# A three-helix minibinder against an SRPBCC family protein

The binder covered a mixed surface on its target, an SRPBCC family protein: a greasy stretch of helix, neighbouring loops, and strands bearing several positive charges.

Target sequence: MTDNEFTIVIDTNAPVVSSGKILISASPEKVLAILKDIPKWQDWRADIEYVKLIEQADNSVGTGTRFEWKANGLKYQSKIHTSSNHSFGWTGKTIGAFAIHNWSVDPNGQRTEVKVSESLSGFAINLMRRKMNRELPDLINKDLMELKYRCEK

Starting binder, 73 residues: MSEIDELIELFRRALVPQIDDLERKIREYEYMAEELGMDVEDQLEFLRESLAFAKDPELFRANMREKIEEILQ

Modelled complex:
Amino acid sequence: MTDNEFTIVIDTNAPVVSSGKILISASPEKVLAILKDIPKWQDWRADIEYVKLIEQADNSVGTGTRFEWKANGLKYQSKIHTSSNHSFGWTGKTIGAFAIHNWSVDPNGQRTEVKVSESLSGFAINLMRRKMNRELPDLINKDLMELKYRCEK
Amino acid sequence: MSEIDELIELFRRALVPQIDDLERKIREYEYMAEELGMDVEDQLEFLRESLAFAKDPELFRANMREKIEEILQ
């Protein structure tokens, strides 16, 4: 990923940073459409209890859209910082934790290569650094697999 | 005394030593926003909230209790 694809880049100095990738048998346009449909995330992401959009100027989901979501018992306040033809990124925050999520898609023959990077910082993350560094790669792989499954149905 | 109070104290003890680092990061992000024109308002808000919690034990306790109780529901 290049810096000019994302308004907010991954914090490489964060105590927890991880990335992953997967090949999906669907068009890049379909993969992004499913990923960007934030209100539907709870339909295919198993760890999400709910997602709701917060006060939008024009009912569209795009750069600047804020949303609240609850995953694994924690509520996050999030804002989309990047939404383009091949990139989608948001920030998430809760007490003690700040996350940057950057997703991109690229054609790869008849399939799509999806890449995700994530950084976590904040005082709660500092306290749980070892646990989160051990667990985040698996959480990223789960997110990628769930997107793949949803796209290939 | 309670498990909630013990957890809050654990987070408070982890946060207070970070005050100097938080102040440094806030100055860096203020520079990015003010001098480089970067959109870092969410990062600044988060850092400033963290610093306020580190400097005000009553504010920290109130906000952490509310959050923990929300999680346990």
């Amino acid at each position: 990923m290049t810096d000019n694809e994302f308004t907010i880049v991954i914090d490489t100095n964060a105590p927890v940073v991880s990335s992953g990738k997967i090949l999906i048998s669907a068009s890049p346009e379909k993969v992004l459409a499913i990923l960007k449909d934030i209100p539907k995330w709870q339909d295919w992401r198993a760890d999400i209890e709910y997602v709701k959009l917060i006060e939008q100027a024009d009912n569209s989901v795009g750069t600047g859209t804020r949303f609240e979501w609850k995953a694994n018992g924690l509520k996050y306040q999030s804002k989309i910082h990047t939404s383009s033809n091949h990139s989608f990124g948001w920030t998430g925050k809760t007490i003690g934790a700040f996350a940057i999520h950057n997703w991109s898609v690229d054609p790869n023959g008849q399939r799509t290569e999806v890449k995700v990077s994530e950084s976590l910082s904040g005082f709660a993350i500092n306290l749980m650094r070892r646990k989160m560094n051990r667990e985040l790669p698996d959480l990223i792989n789960k997110d990628l697999m769930e997107l793949k499954y949803r796209c290939e149905k | 005394m309670s498990e909630i109070d013990e957890l809050i104290e654990l987070f408070r003890r982890a946060l207070v030593p970070q005050i100097d680092d938080l102040e440094r990061k806030i100055r860096e992000y203020e520079y990015m926003a003010e001098e480089l024109g970067m959109d870092v308002e969410d990062q600044l808000e988060f850092l400033r909230e963290s610093l306020a919690f580190a400097k005000d034990p009553e504010l920290f306790r109130a906000n952490m209790r509310e959050k923990i109780e929300e999680i346990l529901q």

Binder helix 1 lay against target F123, A124 and L127. Helix 2 crossed target F98 and the charged R66 and K93, while helix 3 reached target I95 and L74.

All structures and changes in binding were computed, not measured. Each round made one or more swaps in the template, the best binder so far, and was compared with it.

## The target helix and the strands around F98

Round 1 introduced F11D + M64Q, and the predicted verdict for binding was severe impairment. Binder F11, on helix 1, had rested against target F123, A124 and L127, and M64, on helix 3, against target I95. The variant could not be placed reliably. Polar side chains probably suited these greasy patches poorly, though neither swap could be blamed alone.

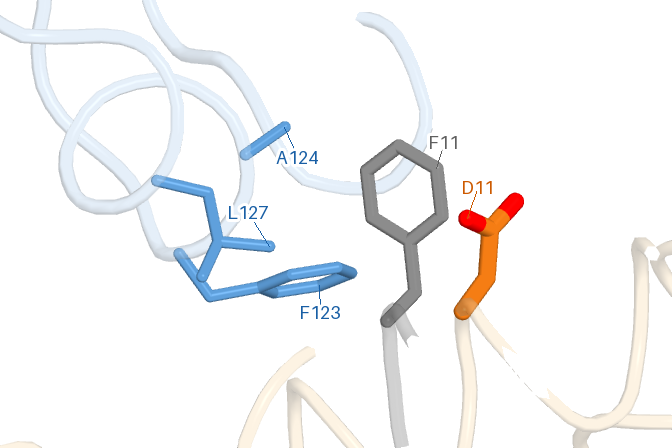
F11D beside target F123, A124 and L127, with the old side chain gray, the new one orange and target residues blue. In every panel, a dashed line is a polar contact in that particular model; the discussion ignores those that don't recur across predictions.

In round 2, Q18A + D42E + F53Y moved predicted binding in neither direction. On helix 1, A18 gave up the glutamine's contact with target F123 and hydrogen bond to N126. On helix 2, E42 kept target T91 and F98 and reached K79, but lost the salt bridge to R66, while Y53 slipped away from target I95. Binder D39 also lost its bridge to target K79. These losses did not explain the even result, and the template stayed.

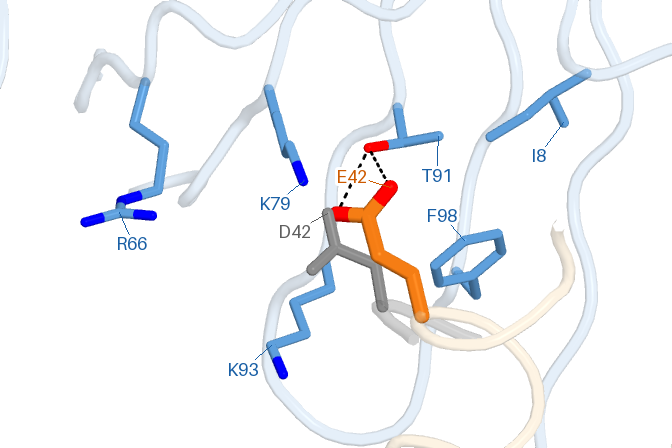
D42E among target R66, K79, T91, K93 and F98.

Round 3's swap, Q43H, was predicted to be affinity-neutral and was not kept. This helix 2 position leaned on target F98 with either side chain, suggesting that one medium-sized polar residue could stand in for another.

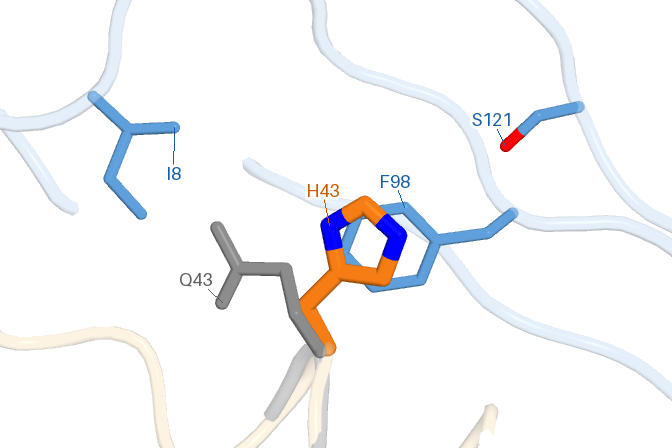
Q43H near target I8, F98 and S121.

Round 4 assessed N63D, and the computed verdict was detrimental. Binder N63, on helix 3, had only grazed target I95, yet the variant had no dependable placement. A charge beside that hydrophobic residue may have been costly, but so faint a contact explained little.

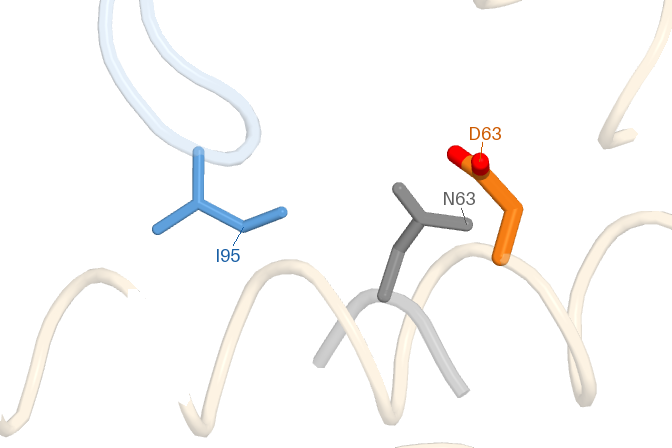
N63D beside target I95.

With Q43F + N63F in round 5, the forecast for binding was severe impairment. The original residues had met target F98 and brushed I95, respectively, and no trustworthy complex emerged with two phenylalanines. Aromatic rings often suit such neighbours, but one or both may have lacked room.

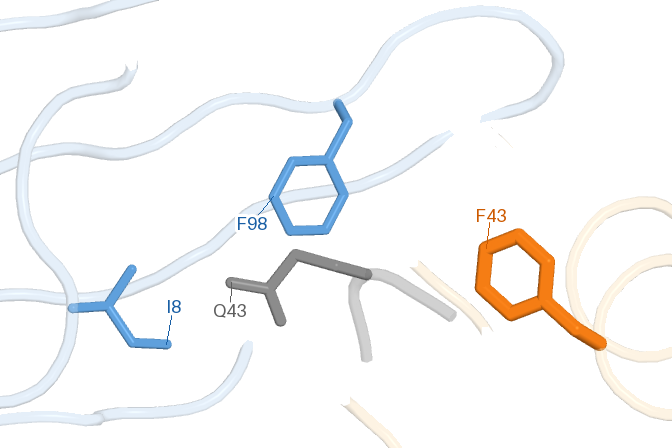
Q43F near target I8 and F98, with the variant laid onto the earlier design's pose.

For F11M + E45Y in round 6, predicted binding stayed about level, and the template stood. Binder M11 held target F123 and L127 but not A124, and binder L10 lost L127. On helix 2, Y45 replaced a salt bridge to target K93 with simple packing. Methionine apparently preserved enough of the greasy character at position 11.

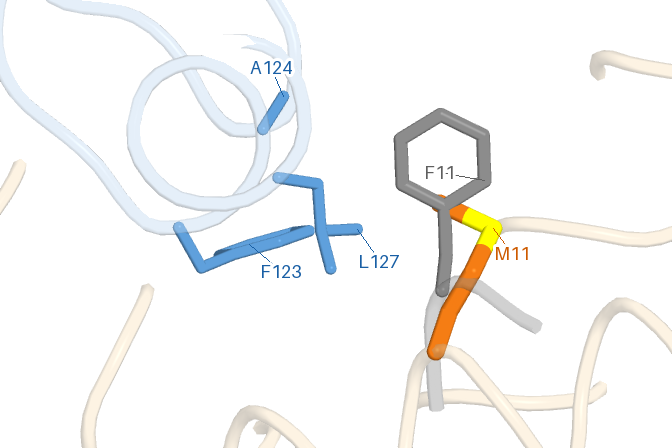
F11M against target F123, A124 and L127.

## The I95 loop and its neighbours

Round 7's D42E + M64F + K67L was predicted to be affinity-enhancing, and all three swaps entered the template. Binder E42 again traded target R66 for K79, and D39 lost its salt bridge. On helix 3, F64 and L67 touched target I95 as their predecessors had, while binder S50 gained target F123. A ring and a leucine plausibly covered I95 better than methionine and charged lysine, although no swap was isolated.

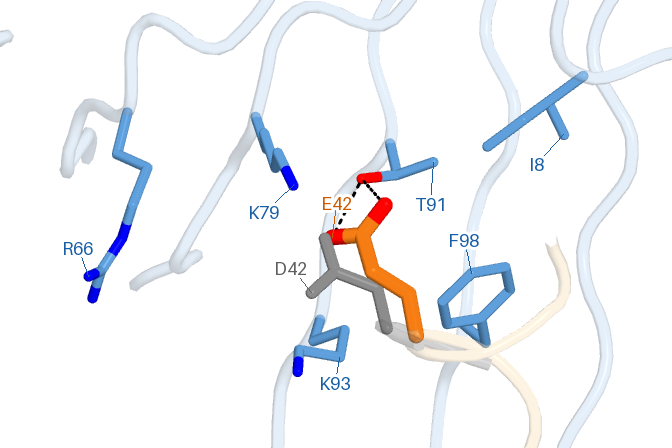
D42E with target R66, K79, T91, K93 and F98.

Round 8 assessed L22I, and the computed verdict was strongly beneficial, so it joined the template. Neither residue at this helix 1 position made lasting contact with the target. Nearby, however, binder Q18 gained a hydrogen bond to the backbone of target F123 and packing against N126. The branched isoleucine may have adjusted the binder's own packing and so seated Q18 better.

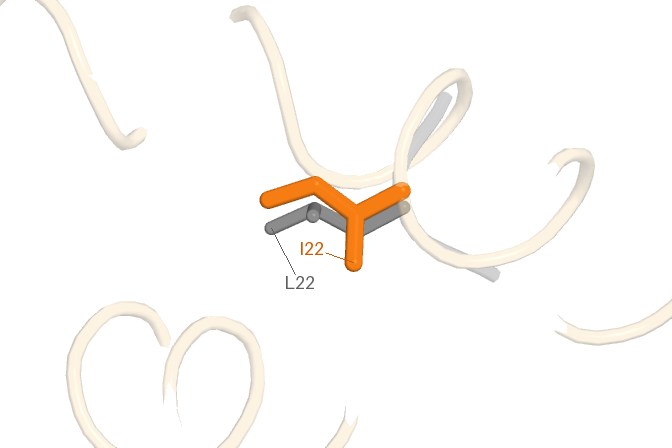
L22I, with no target residue close enough to be drawn.

When round 9 introduced F64E + E70N, the predicted verdict was severe impairment. Binder E64 left target I95, and N70, also on helix 3, exchanged a salt bridge to target K75 for a hydrogen bond to the G73 backbone. Other contacts shifted, with binder F60 reaching target I95 and L10 leaving target L127. Replacing hydrophobic cover with a charge was a likely cost, though it was not tested alone.

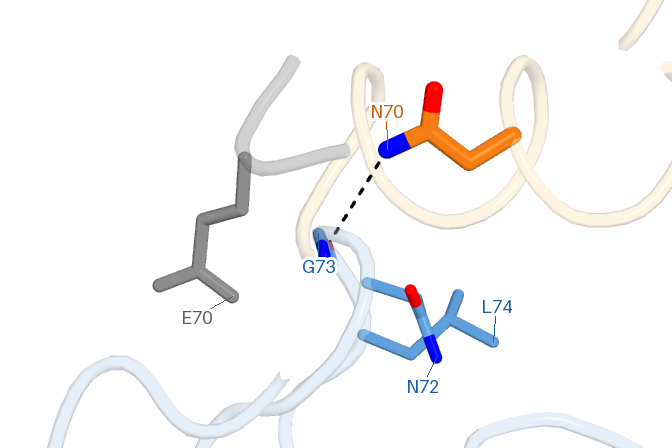
E70N near target N72, G73 and L74, with the old binder laid onto the new pose.

In round 10, L10D + Y29N + N63Y sent predicted binding sharply downward. On helix 1, L10 had lain against target L127 and Y29 had skimmed target D11; on helix 3, N63 had skimmed target I95. The variant's position was too uncertain to yield new contacts. A charge facing L127 and a bulky ring near I95 were both plausible liabilities.

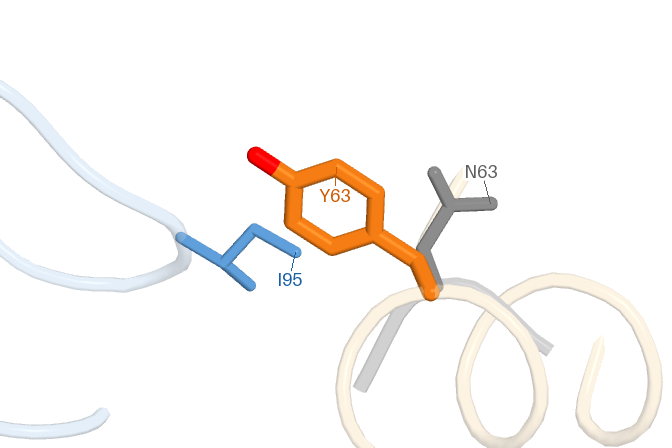
N63Y beside target I95, with the variant laid onto the earlier design's pose.

Round 11's F46Y + L59I was predicted to be strongly affinity-reducing. Binder F46, on helix 2, had nestled among target K93, G96, A97, F98 and G122. Tyrosine formed a hydrogen bond to the A97 backbone but lost K93 and G96, and helix 1 shed contacts with target A124, L127 and M128. Position 59, on helix 3, stayed clear of the target. The added hydroxyl may have displaced the ring from a snug site, though L59I could have contributed.

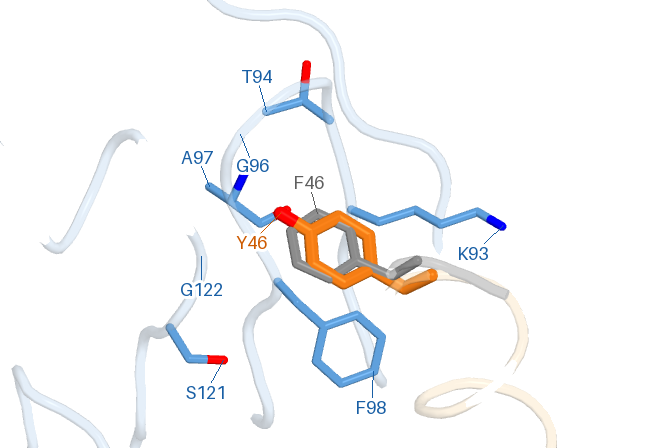
F46Y among target K93, G96, A97, F98 and G122.

## The rim of the interface

Round 12 assessed F53Y + E70D, and the computed verdict was beneficial; both were carried forward. Binder Y53 kept the phenylalanine's contact with target I95. The shorter D70 lost the salt bridge to target K75 and only brushed K70 and G73, while binder E42 swapped its hydrogen bond to target T91 for a bridge to R66. That charge pair may have helped, but the contacts gave no clear explanation.

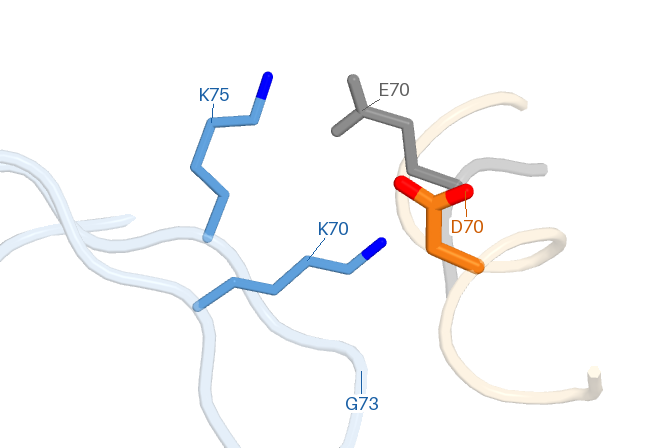
E70D near target K70, G73 and K75.

With L10I + E69K in round 13, the forecast for binding was improvement, and the variant became the template. Binder I10 touched target L127 more lightly than leucine had, and position 69, on helix 3, had no settled contact before or after. Elsewhere, binder F60 gained target I95 and D70 formed a salt bridge with target K70. The benefit therefore seemed indirect.

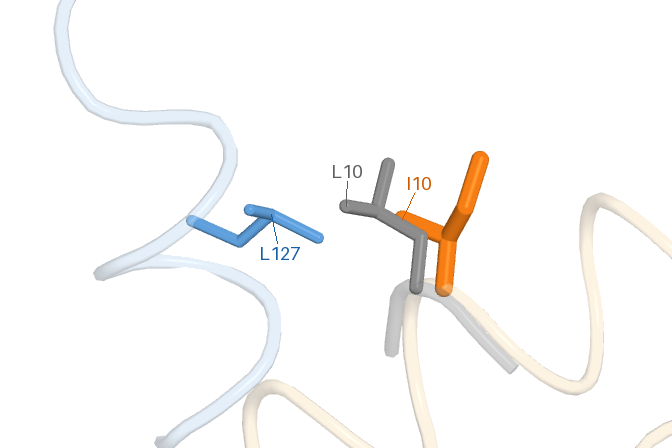
L10I beside target L127.

In round 14, I10Y + N63W drove predicted binding steeply downward. Both larger rings made fuller contact, Y10 with target L127 and W63 with target I95. However, binder F11 lost target L127 and M128, and E42 lost its bridge to target R66, despite new polar contacts with target T91 and K93. Bulk at the rim may have pushed better contacts apart.

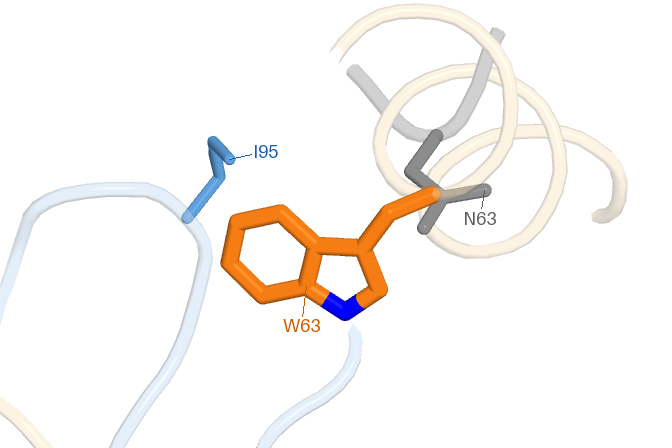
N63W beside target I95.

## The aromatic contacts and the L74 edge

Round 15 tried Q43H on the newer template, where it was predicted to be affinity-neutral. Histidine preserved the glutamine's contact with target F98, as in round 3, and was not adopted.

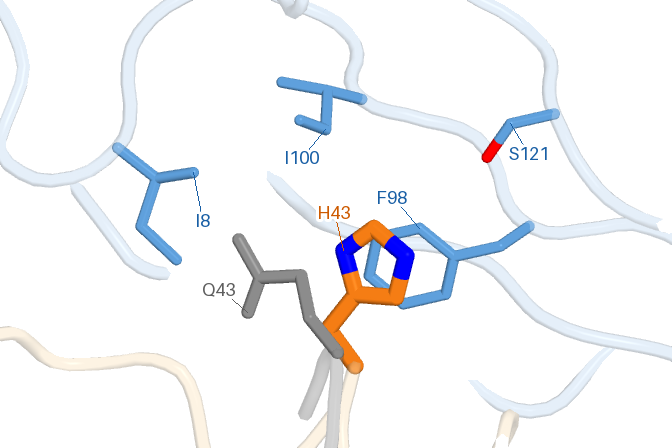
Q43H near target I8, F98, I100 and S121.

Round 16 assessed F46I + F64I, and the computed verdict was strongly detrimental. Binder F46 had filled the site around target G96, A97 and F98, and F64 had covered target I95. With both replaced, no credible bound arrangement was found. Greasiness alone seemed insufficient, since a short, branched side chain lacks a ring's reach and flat face.

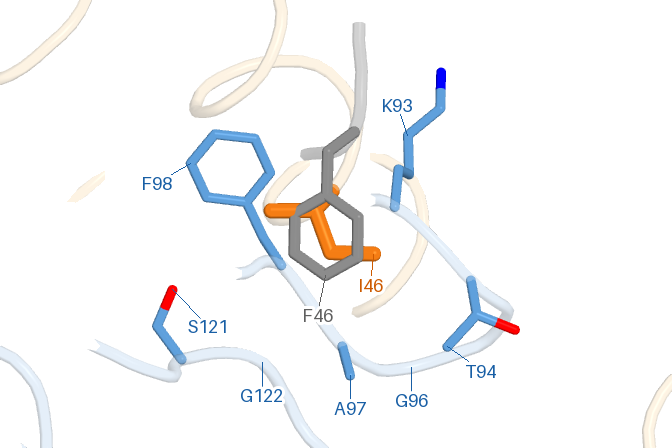
F46I among target K93, G96, A97, F98 and G122.

When round 17 introduced L15A + Q18A on helix 1, the predicted verdict was severe impairment. Binder A15 still touched target F123, but A18 scarcely did, and its hydrogen bonds to the F123 backbone and N126 were gone. Binder E42 also lost its bridges to target R66 and K93. Q18A had been tolerated among round 2's swaps, so the cost may have come from trimming both residues, or from Q18's larger role since round 8.

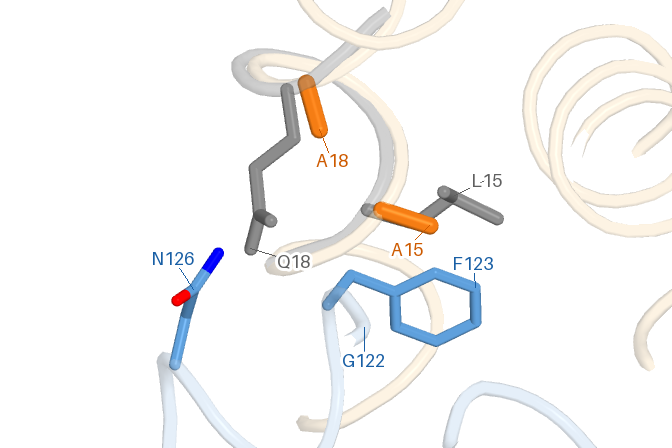
Q18A and L15A beside target G122, F123 and N126.

For L15I + Q43H + I71T in round 18, predicted binding moved downward. Binder I15 kept target F123, and H43 kept target F98. On helix 3, T71 stayed against target G73 and hydrogen-bonded to its backbone, but lost L74. Since Q43H alone had been neutral, suspicion fell on that lost hydrophobic contact or the altered shape at position 15.

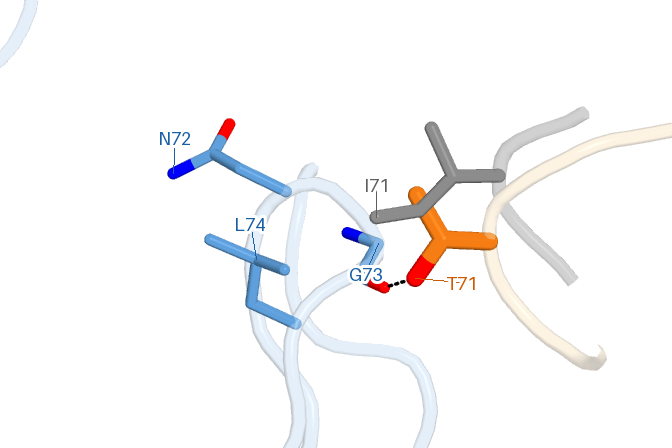
I71T near target N72, G73 and L74.

Round 19's I71V was predicted to be affinity-neutral, leaving the template unchanged. Valine retained both target G73 and L74, and binder D70 added packing against target K70. Valine is close to threonine in size, which suggested that nonpolar character mattered more than length here.

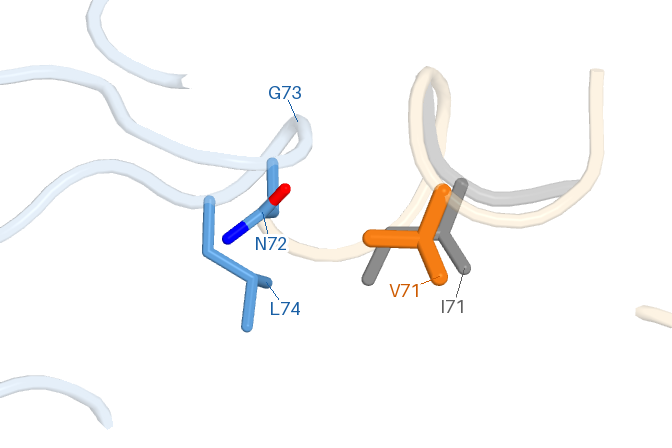
I71V near target N72, G73 and L74.

## What the target wants from a binder

The best design came from round 13 and carried L10I + L22I + D42E + F53Y + M64F + K67L + E69K + E70D. It was predicted to bind far better than the start, with a confidently modelled interface.

Final binder: MSEIDELIEIFRRALVPQIDDIERKIREYEYMAEELGMDVEEQLEFLRESLAYAKDPELFRANFRELIKDILQ

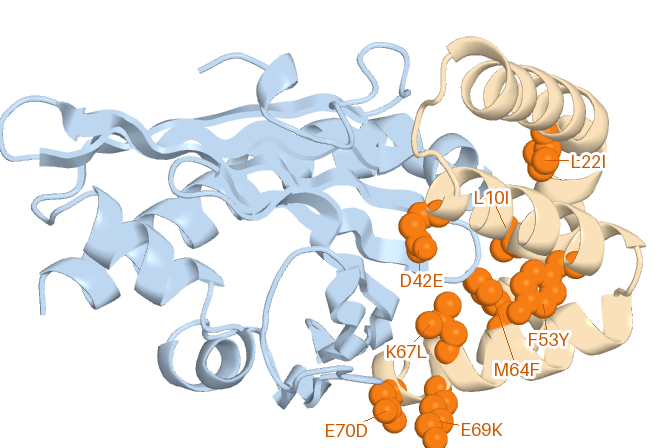
The whole final complex, with the target pale blue, the binder pale orange and side chains that differ from the start as orange spheres.

The predictions favored hydrophobic cover for the target helix from binder F11 and L15, with Q18 hydrogen-bonding to target F123 and N126 and isoleucine nearby at position 22. They favored phenylalanine at 46 beside target G96 to F98, and Y53, F60, F64 and L67 around target I95. Isoleucine or valine at 71 suited target L74. Around these, the acidic E42, E45 and D70 paired with target R66, K93 and K70.

The predictions disfavored variants with acidic residues at binder positions 10, 11 or 64, replacements for F46 or N63, or alanine at both 15 and 18. Most of that evidence came from combined swaps, so it applied less certainly to each position alone. Added bulk or a new hydrogen bond was a poor predicted trade when established hydrophobic contacts were lost.